# Fitting a nanobody to the toxin RelE

The surface this nanobody covers combines a helix near the end of the target chain, a stretch near its beginning, and a neighbouring strand and loops. The target is RelE, the toxin of a bacterial addiction module.

Target sequence: MQTIVELPEYIQRASRLLSEPEKKGIINYLASHPQSGAIMQGTGGIRKFRWASGNKGKSGGVRVIYYYYNKLIPLFLLTVFGKNEKDNLSKSERNELAKFANLLSKNYGEPDV

Starting nanobody: QVQLQESGGGLVQPGGSLRLSCAASGFTSSIILMRWYRQAPGEEREFVAFIVVPADFTNYADSVKGRFTISRDNGKNTLYLQMNSLKPEDTAVYFCVAMTSGFRDSWGQGTQVTVSS

The predicted pose of the binder on its target:
């Protein structure tokens, strides 16, 4: 079972974008499938995956941004945004996330690929 | 915005200890990660340690592992670095750095640590 840590931005945004069952569903899914999200280019392992929220389909679901390295460190839920709110992270944001990923992974063995 | 103020630097003999503090103010609820970096004269800034705010997950540079401890006061957004068994090579300006929810870094002004006989 993968340990999951929710960062403050994820908590704040998820409270506005997702119901409690949907939040639990995301956590349960990622705990079982931590590598399911696509790695974001240039971030050193930050992943993005799409979550379709029930019948919110008229405006789309959400995109969950998280970091998974291996089972030795927690999976970090970094942020979440609505499909219409933001399509992707900027290059500047991705560069900062790459620094974050590198710091987290130091001395915790090899990444799970 | 987040503002950071370091304190606790000074002159210490080899083998001694110091505790650095970093007080965060402003939009501190947006902080997701806090770090210590250091810079010796003529060198590039070097990572020392980090702490992820909500879980207190920590990591250290190899050069300080076992000697330095990063921690925070959960109620006050104050970051600490306990430095034990100090060596001359630990001499540097130490910077507190906070990453906020926009994934932007805010840097403190730094505090000097000098390890010398």
């Amino acid at each position: 079972m993968q340990t999951i840590v929710e960062l403050p931005e994820y908590i704040q945004r998820a409270s506005r974008l997702l119901s409690e069952p949907e939040k639990k569903g995301i956590i349960n899914y990622l705990a079982s499938h931590p590598q399911s999200g696509a790695i974001m280019q240039g971030t050193g392992g930050i992943r993005k995956f799409r979550w379709a929220s029930g019948n919110k389909g008229k405006s789309g679901g959400v995109r969950v941004i998280y970091y998974y390295y291996n089972k030795l460190i927690p999976l970090f839920l970094l942020t979440v945004f609505g499909k219409n709110e933001k399509d992707n992270l900027s290059k500047s944001e991705r560069n900062e996330l790459a620094k974050f990923a590198n710091l987290l992974s130091k001395n915790y063995g090899e990444p799970d690929v | 915005q987040v503002q950071l103020q370091e304190s606790g630097g000074g002159l210490v003999q080899p083998g001694g200890s110091l505790r650095l503090s970093c007080a965060a103010s402003g939009f501190t609820s947006s902080i997701i990660l806090m770090r210590w970096y250091r810079q010796a004269p003529g060198e590039e800034r070097e990572f020392v340690a980090f702490i992820v705010v909500p879980a207190d997950f920590t990591n250290y540079a190899d050069s300080v592992k076992g000697r330095f401890t990063i921690s925070r006061d959960n109620g006050k957004n104050t970051l600490y670095l306990q430095m034990n068994s100090l060596k001359p090579e630990d001499t540097a300006v130490y910077f507190c750095v906070a990453m906020t929810s926009g994934f932007r870094d805010s840097w403190g002004q730094g505090t000097q640590v000098t390890v010398s006989s």

We number sequentially along each chain, without an antibody numbering scheme. Nothing here is measured: both the structures and the effects on binding are computational predictions.

On the target, the helix presents F100, L103 and L104, with L7, P8, I73, P74 and F76 extending the hydrophobic surface. Acidic E9, E93 and E96 lie to one side. In each trial, we mutate the parent sequence, meaning the best design so far, and compare the result with it.

## Trial 1: V52I and G102R

V52I in CDR2 and G102R in CDR3 are predicted to leave binding about the same. Isoleucine rests against target F76, as valine does. The arginine might seem suited to the acidic patch, but it only grazes target E96, much as glycine grazes E9 and E93. We keep the parent.

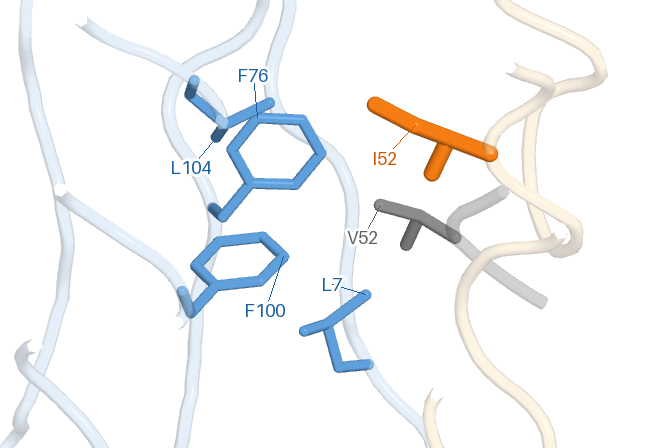
V52I beside target L7, F76, F100 and L104, with the old side chain gray, the new one orange and target residues blue. In every panel, a dashed line is a polar contact in that particular model; the discussion ignores those that don't recur across predictions.

## Trial 2: V52Q and P54H

Two CDR2 mutations, V52Q and P54H, are predicted to impair binding severely. In the parent, valine meets target F76 and proline lies against target L7 and P8. The variant has no reliable bound pose. Larger, polar side chains may fit these hydrophobic spots poorly, though either mutation could be responsible.

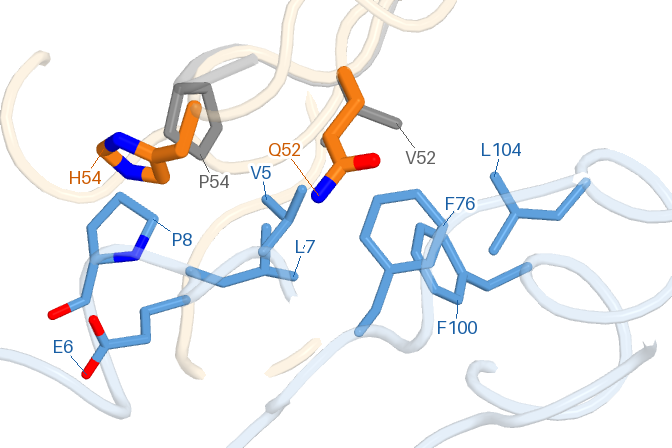
V52Q and P54H overlaid on the parent's pose, near target L7, P8 and F76.

## Trial 3: P54V and D105E

With P54V in CDR2 and D105E in CDR3, predicted binding hardly changes. Valine holds the contact with target P8 but gives up L7. The aspartate sits near target E96, a like charge, while the glutamate makes no lasting contact. Small gains and losses may cancel, and the parent stays.

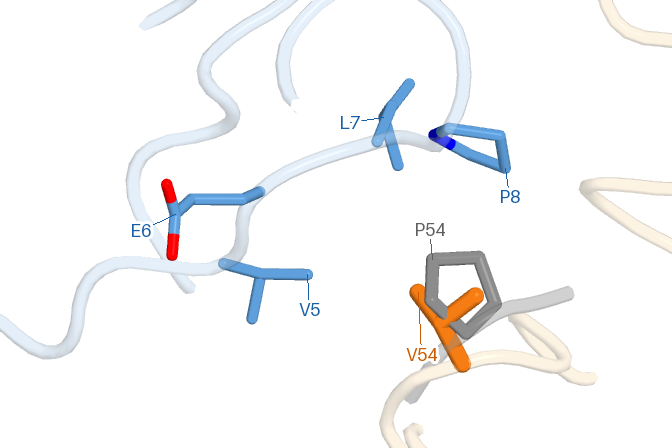
P54V alongside target V5, E6, L7 and P8.

## Trial 4: F57Y and F103M

F57Y in CDR2, together with F103M in CDR3, is predicted to impair binding. Binder F57 nestles among target I73, P74, F76, L104 and Y108, while binder F103 meets target L78, T79 and L97. The variant cannot be placed with confidence. Burying a hydroxyl may be costly, as may losing a ring.

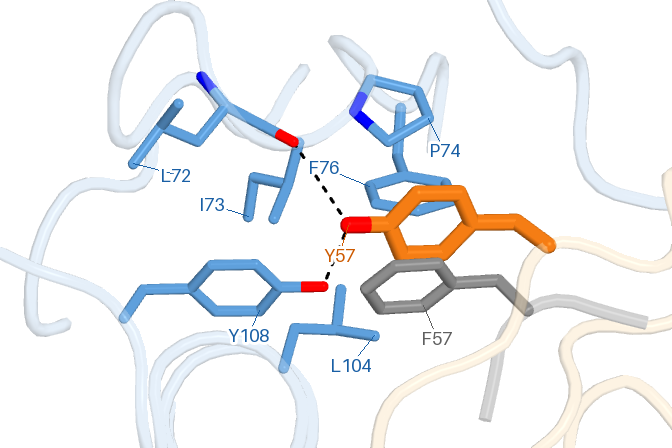
F57Y among target I73, P74, F76, L104 and Y108.

## Trial 5: F50L, P54H and N59W

The CDR2 trio F50L, P54H and N59W is also predicted to impair binding, and its pose is uncertain. The parent's F50 covers target L103 and L104, P54 meets target L7 and P8, and N59 hydrogen-bonds to the backbone of target K106. Tryptophan may be too bulky to preserve that bond, but all three mutations are suspects.

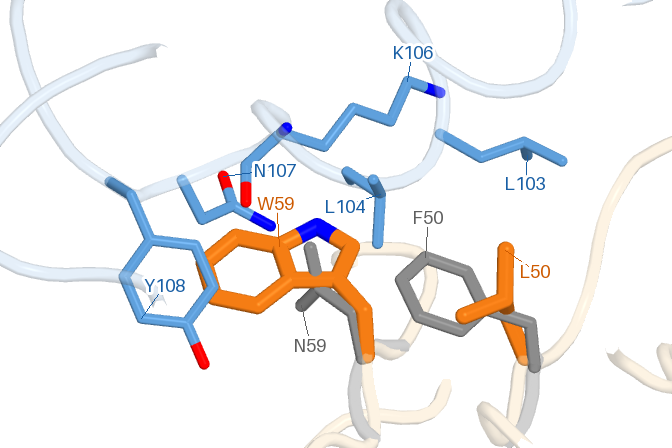
N59W and F50L overlaid on the parent's pose, near target L103, L104 and K106.

## Trial 6: F50M, P54S and S101I

Combining F50M and P54S in CDR2 with S101I in CDR3 is predicted to improve binding. Flexible methionine keeps the contacts with target L103 and L104. Serine trades proline's packing for a hydrogen bond to the backbone of target E6, and isoleucine offers more surface to target E9, which S101 already touches.

Nearby, binder G102 gains a backbone hydrogen bond to E9, and binder F103 now leans on E9 too. The added hydrogen bonds plausibly help, although we cannot credit one mutation. All three enter the parent sequence.

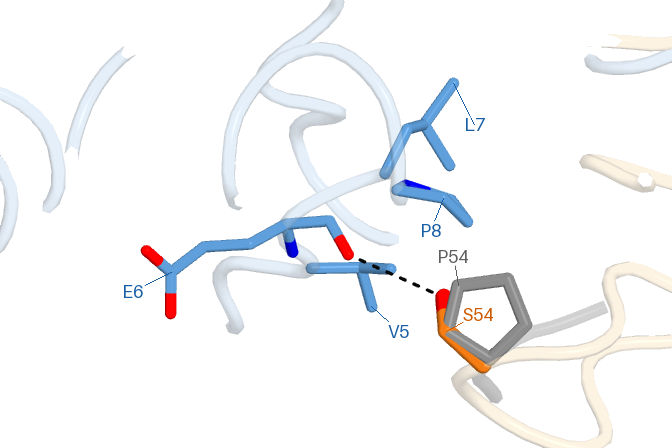
P54S next to target V5, E6, L7 and P8.

## Trial 7: F57Y and G102P

For F57Y in CDR2 with G102P in CDR3, we see a large predicted impairment of binding and no trustworthy pose. Tyrosine brings a hydroxyl to the hydrophobic site around target I73 and L104. Proline lacks a backbone NH and restricts the loop, so it could disrupt glycine's hydrogen bond to target E9.

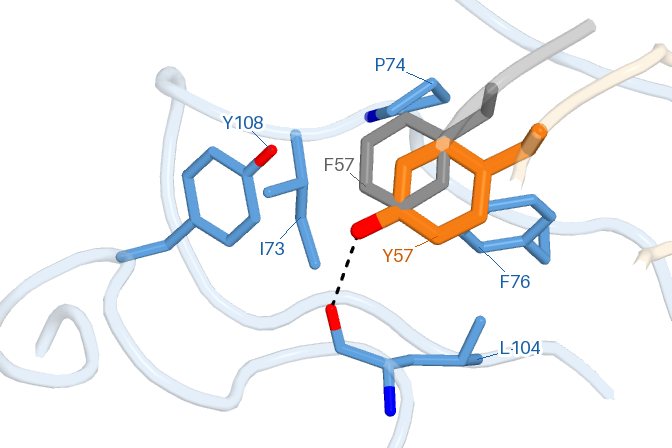
F57Y with target I73, P74, F76, L104 and Y108.

## Trial 8: L33D and G102Q

L33D in CDR1 and G102Q in CDR3 are predicted to improve binding greatly. Aspartate lies against target F100, as leucine does, and glutamine preserves the backbone hydrogen bond to target E9. Binder F103 also regains its contact with target T79.

These contacts do little to explain so large a gain. Replacing glycine might steady the loop, but that is an inference, and the aspartate could matter as much. We carry both forward.

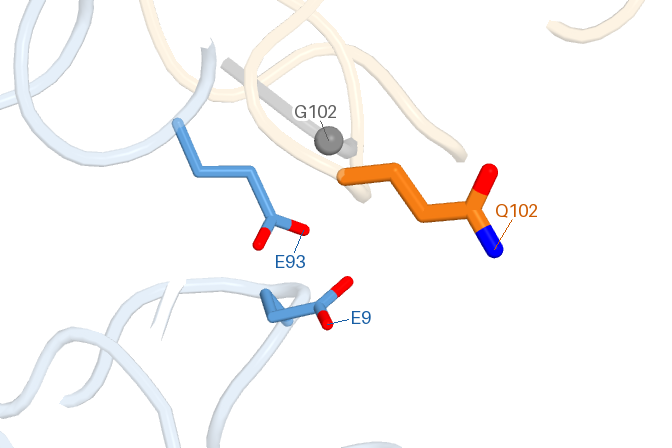
G102Q near target E9 and E93.

## Trial 9: D33P, N59R and I101V

D33P, N59R and I101V, one in each CDR, make little difference to predicted binding. Proline keeps target F100 and adds L7, while valine shifts from target E9 to P8 and Q12. The parent's N59 now hydrogen-bonds to the backbone of target L103, L104 and K106; arginine retains only the L104 bond, though both touch Y108. New packing may offset the lost bonds. The parent is unchanged.

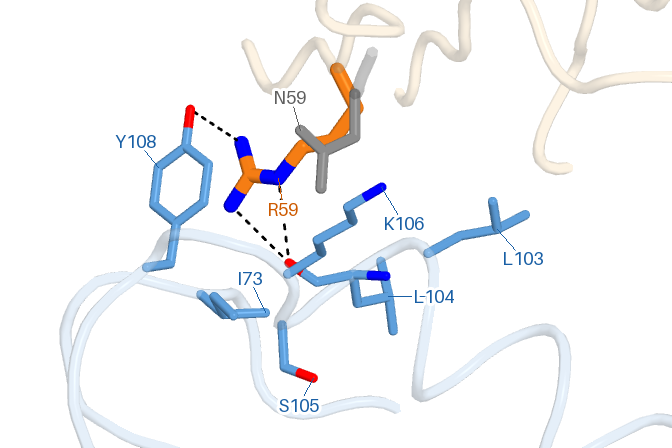
N59R beside target L103, L104, K106 and Y108.

## Trial 10: I32N, R35Y and F57Y

I32N and R35Y in CDR1, joined by F57Y in CDR2, are predicted to impair binding sharply, leaving no dependable pose. Asparagine makes the contact with target L7 and P8 polar. At 35, a rigid ring replaces the flexible chain lying on target L103, and at 57 a hydroxyl again enters hydrophobic surroundings. Any of these could contribute.

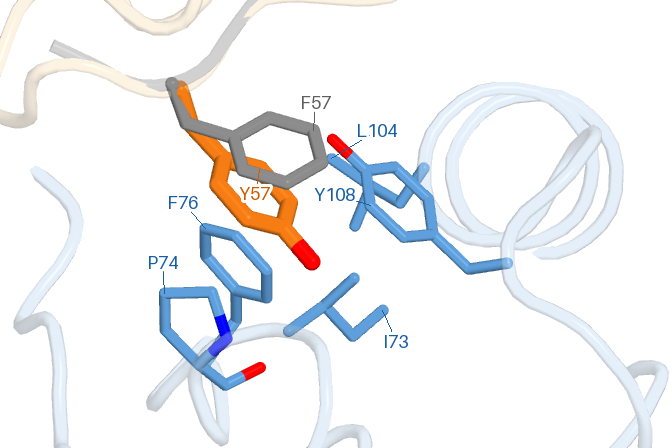
F57Y overlaid on the parent's pose, among target I73, P74, F76, L104 and Y108.

## Trial 11: I32L, N59Y and I101R

A large impairment of binding is predicted for I32L, N59Y and I101R, spread over the three CDRs. Leucine reshapes the side chain that meets target L7 and P8, and tyrosine removes the amide that bonds to the target backbone. Arginine could in principle pair with target E9, which I101 touches, but no convincing pose emerges to support that.

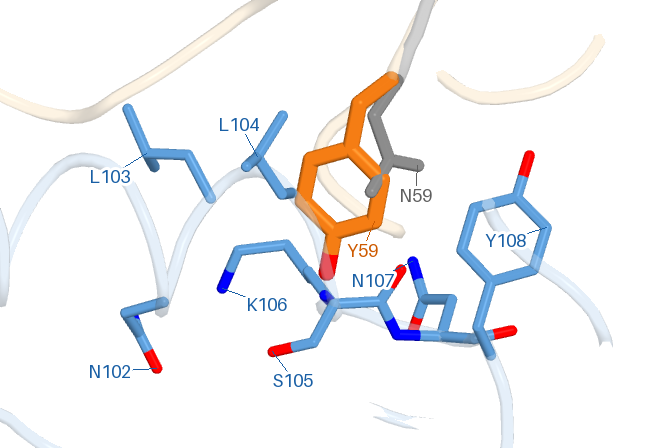
N59Y overlaid on the parent's pose, near target L103, L104, K106 and Y108.

## Trial 12: F57T and F103L

F57T in CDR2 and F103L in CDR3 are predicted to impair binding heavily. Threonine is probably too small to span the site from target I73 to Y108. Leucine stays hydrophobic but lacks the flat ring that meets target E9, T79, E93 and L97. With both rings gone, the pose is unresolved.

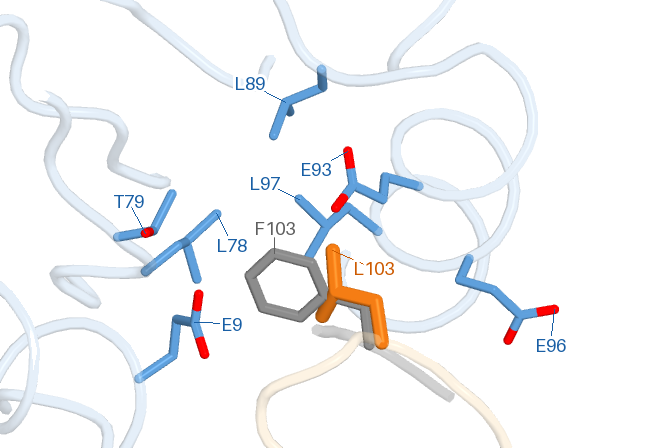
F103L overlaid on the parent's pose, among target E9, T79, E93 and L97.

## Trial 13: R35L and F103I

Pairing R35L in CDR1 with F103I in CDR3 is predicted to impair binding severely, again without a reliable pose. Leucine may lack arginine's reach to target L103, and branched isoleucine may fit poorly between target T79 and L97. Hydrophobic character alone seems insufficient at one or both sites.

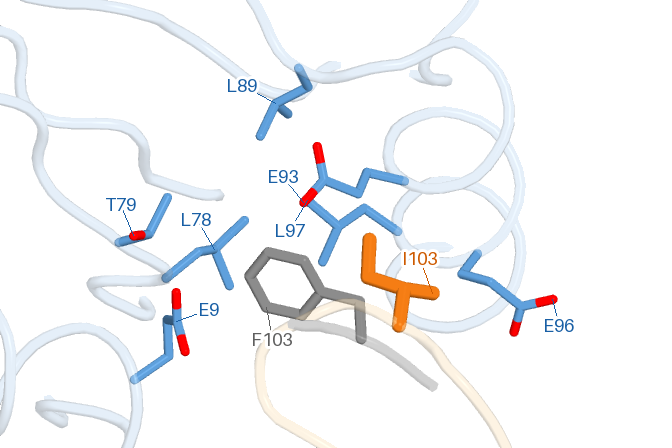
F103I overlaid on the parent's pose, near target E9, T79, E93 and L97.

## Trial 14: M50L and Q102H

With M50L in CDR2 and Q102H in CDR3, binding is predicted to be greatly impaired. Methionine lies across target F100, L103 and L104, where leucine's branching may fit less well. Histidine could in principle keep glutamine's backbone bond to target E9, but the pose is too uncertain to tell.

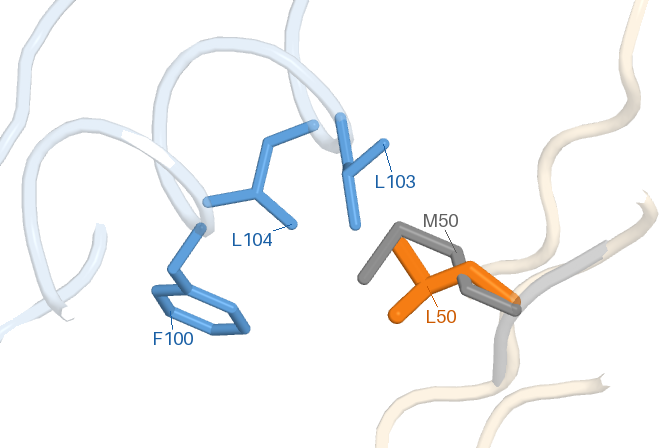
M50L overlaid on the parent's pose, against target F100, L103 and L104.

## Trial 15: S29T and D105Y

S29T in CDR1 and D105Y in CDR3 leave predicted binding essentially level. Serine has no stable contact, and threonine only brushes target P8. Tyrosine removes the like charge near target E96, rests against that residue and hydrogen-bonds to it. These contacts look favorable and do not explain the lack of gain. We keep the parent.

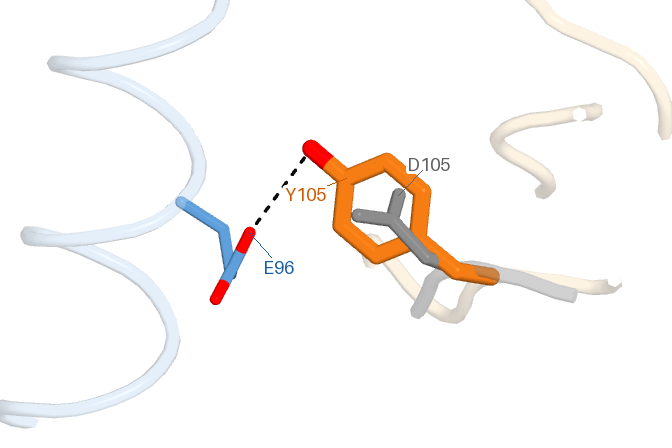
D105Y beside target E96.

## Trial 16: S29D and D105N

At the same positions, S29D and D105N are predicted to improve binding. The new aspartate just skims target P8. Asparagine, similar in size to the aspartate it replaces, turns a likely repulsion into a hydrogen bond with target E96. Elsewhere, binder I32 gains target F100, while binder F57, N59 and Y60 lose their contacts with target F76, Y108 and N107, respectively.

Tyrosine also bonds to E96, so that bond alone cannot explain the gain; asparagine's compactness or S29D may matter. Both mutations join the parent sequence.

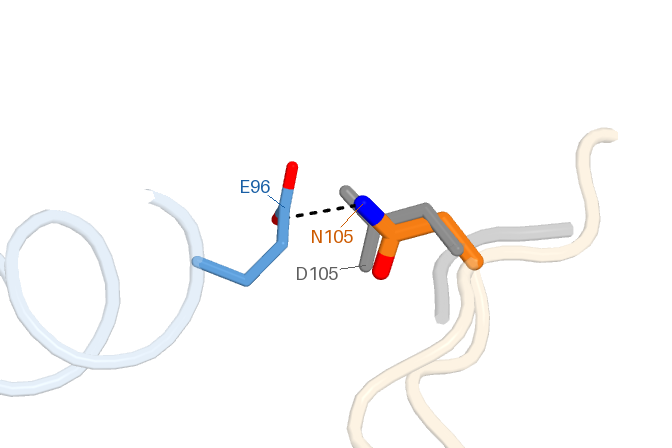
D105N beside target E96.

## Trial 17: S30T, R35D and I101R

S30T and R35D in CDR1, with I101R in CDR3, are predicted to impair binding strongly, and no credible pose appears. Binder S30 has only slight contact with target P8. Aspartate shortens the side chain reaching target L103 and reverses its charge, while arginine may disturb isoleucine's fit against target P8 and E9. The parent stands.

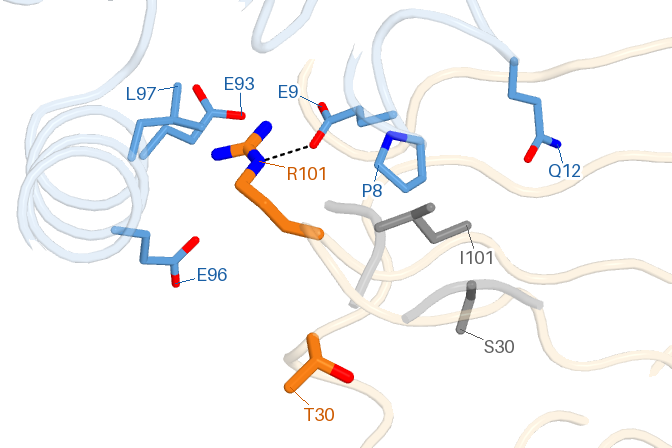
I101R and S30T near target P8, E9, Q12 and E93.

## What RelE wants from a binder

The best design comes from trial 16 and carries S29D, L33D, F50M, P54S, S101I, G102Q and D105N. It has a confidently modelled interface and is predicted to bind far better than the starting nanobody.

Final nanobody: QVQLQESGGGLVQPGGSLRLSCAASGFTDSIIDMRWYRQAPGEEREFVAMIVVSADFTNYADSVKGRFTISRDNGKNTLYLQMNSLKPEDTAVYFCVAMTIQFRNSWGQGTQVTVSS

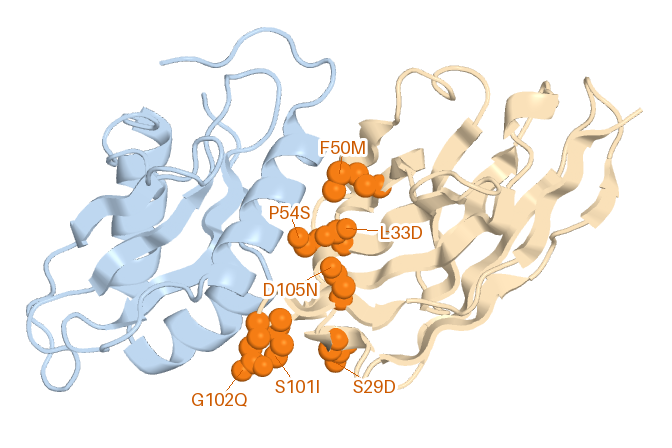
The whole final complex, with the target pale blue, the binder pale orange and side chains that differ from the start as orange spheres.

Since mutations always come in groups, the lessons for single positions are inferences. The predictions favor covering target F100, L103 and L104 with binder M50, M99 and the long side chain of R35, supported by I32 and V52. On either side they favor phenylalanine: binder F57 against target I73, P74, L104 and Y108, and binder F103 against target E9, T79, E93 and L97.

At the edges, they favor modestly sized polar residues. Binder N59 bonds to the target backbone, framework D62 to target N107, and neutral N105 to target E96. Binder I101 packs against target P8 and E9, while Q102 bonds to E9 through its backbone. D33 and S54 belong to favored combinations, though both positions tolerate some alternatives.

The predictions argue against replacing binder R35, F57 or F103. They also disfavor combinations that put leucine at binder position 50, histidine at 54, a large ring at 59, arginine at 101, or proline or histidine at 102.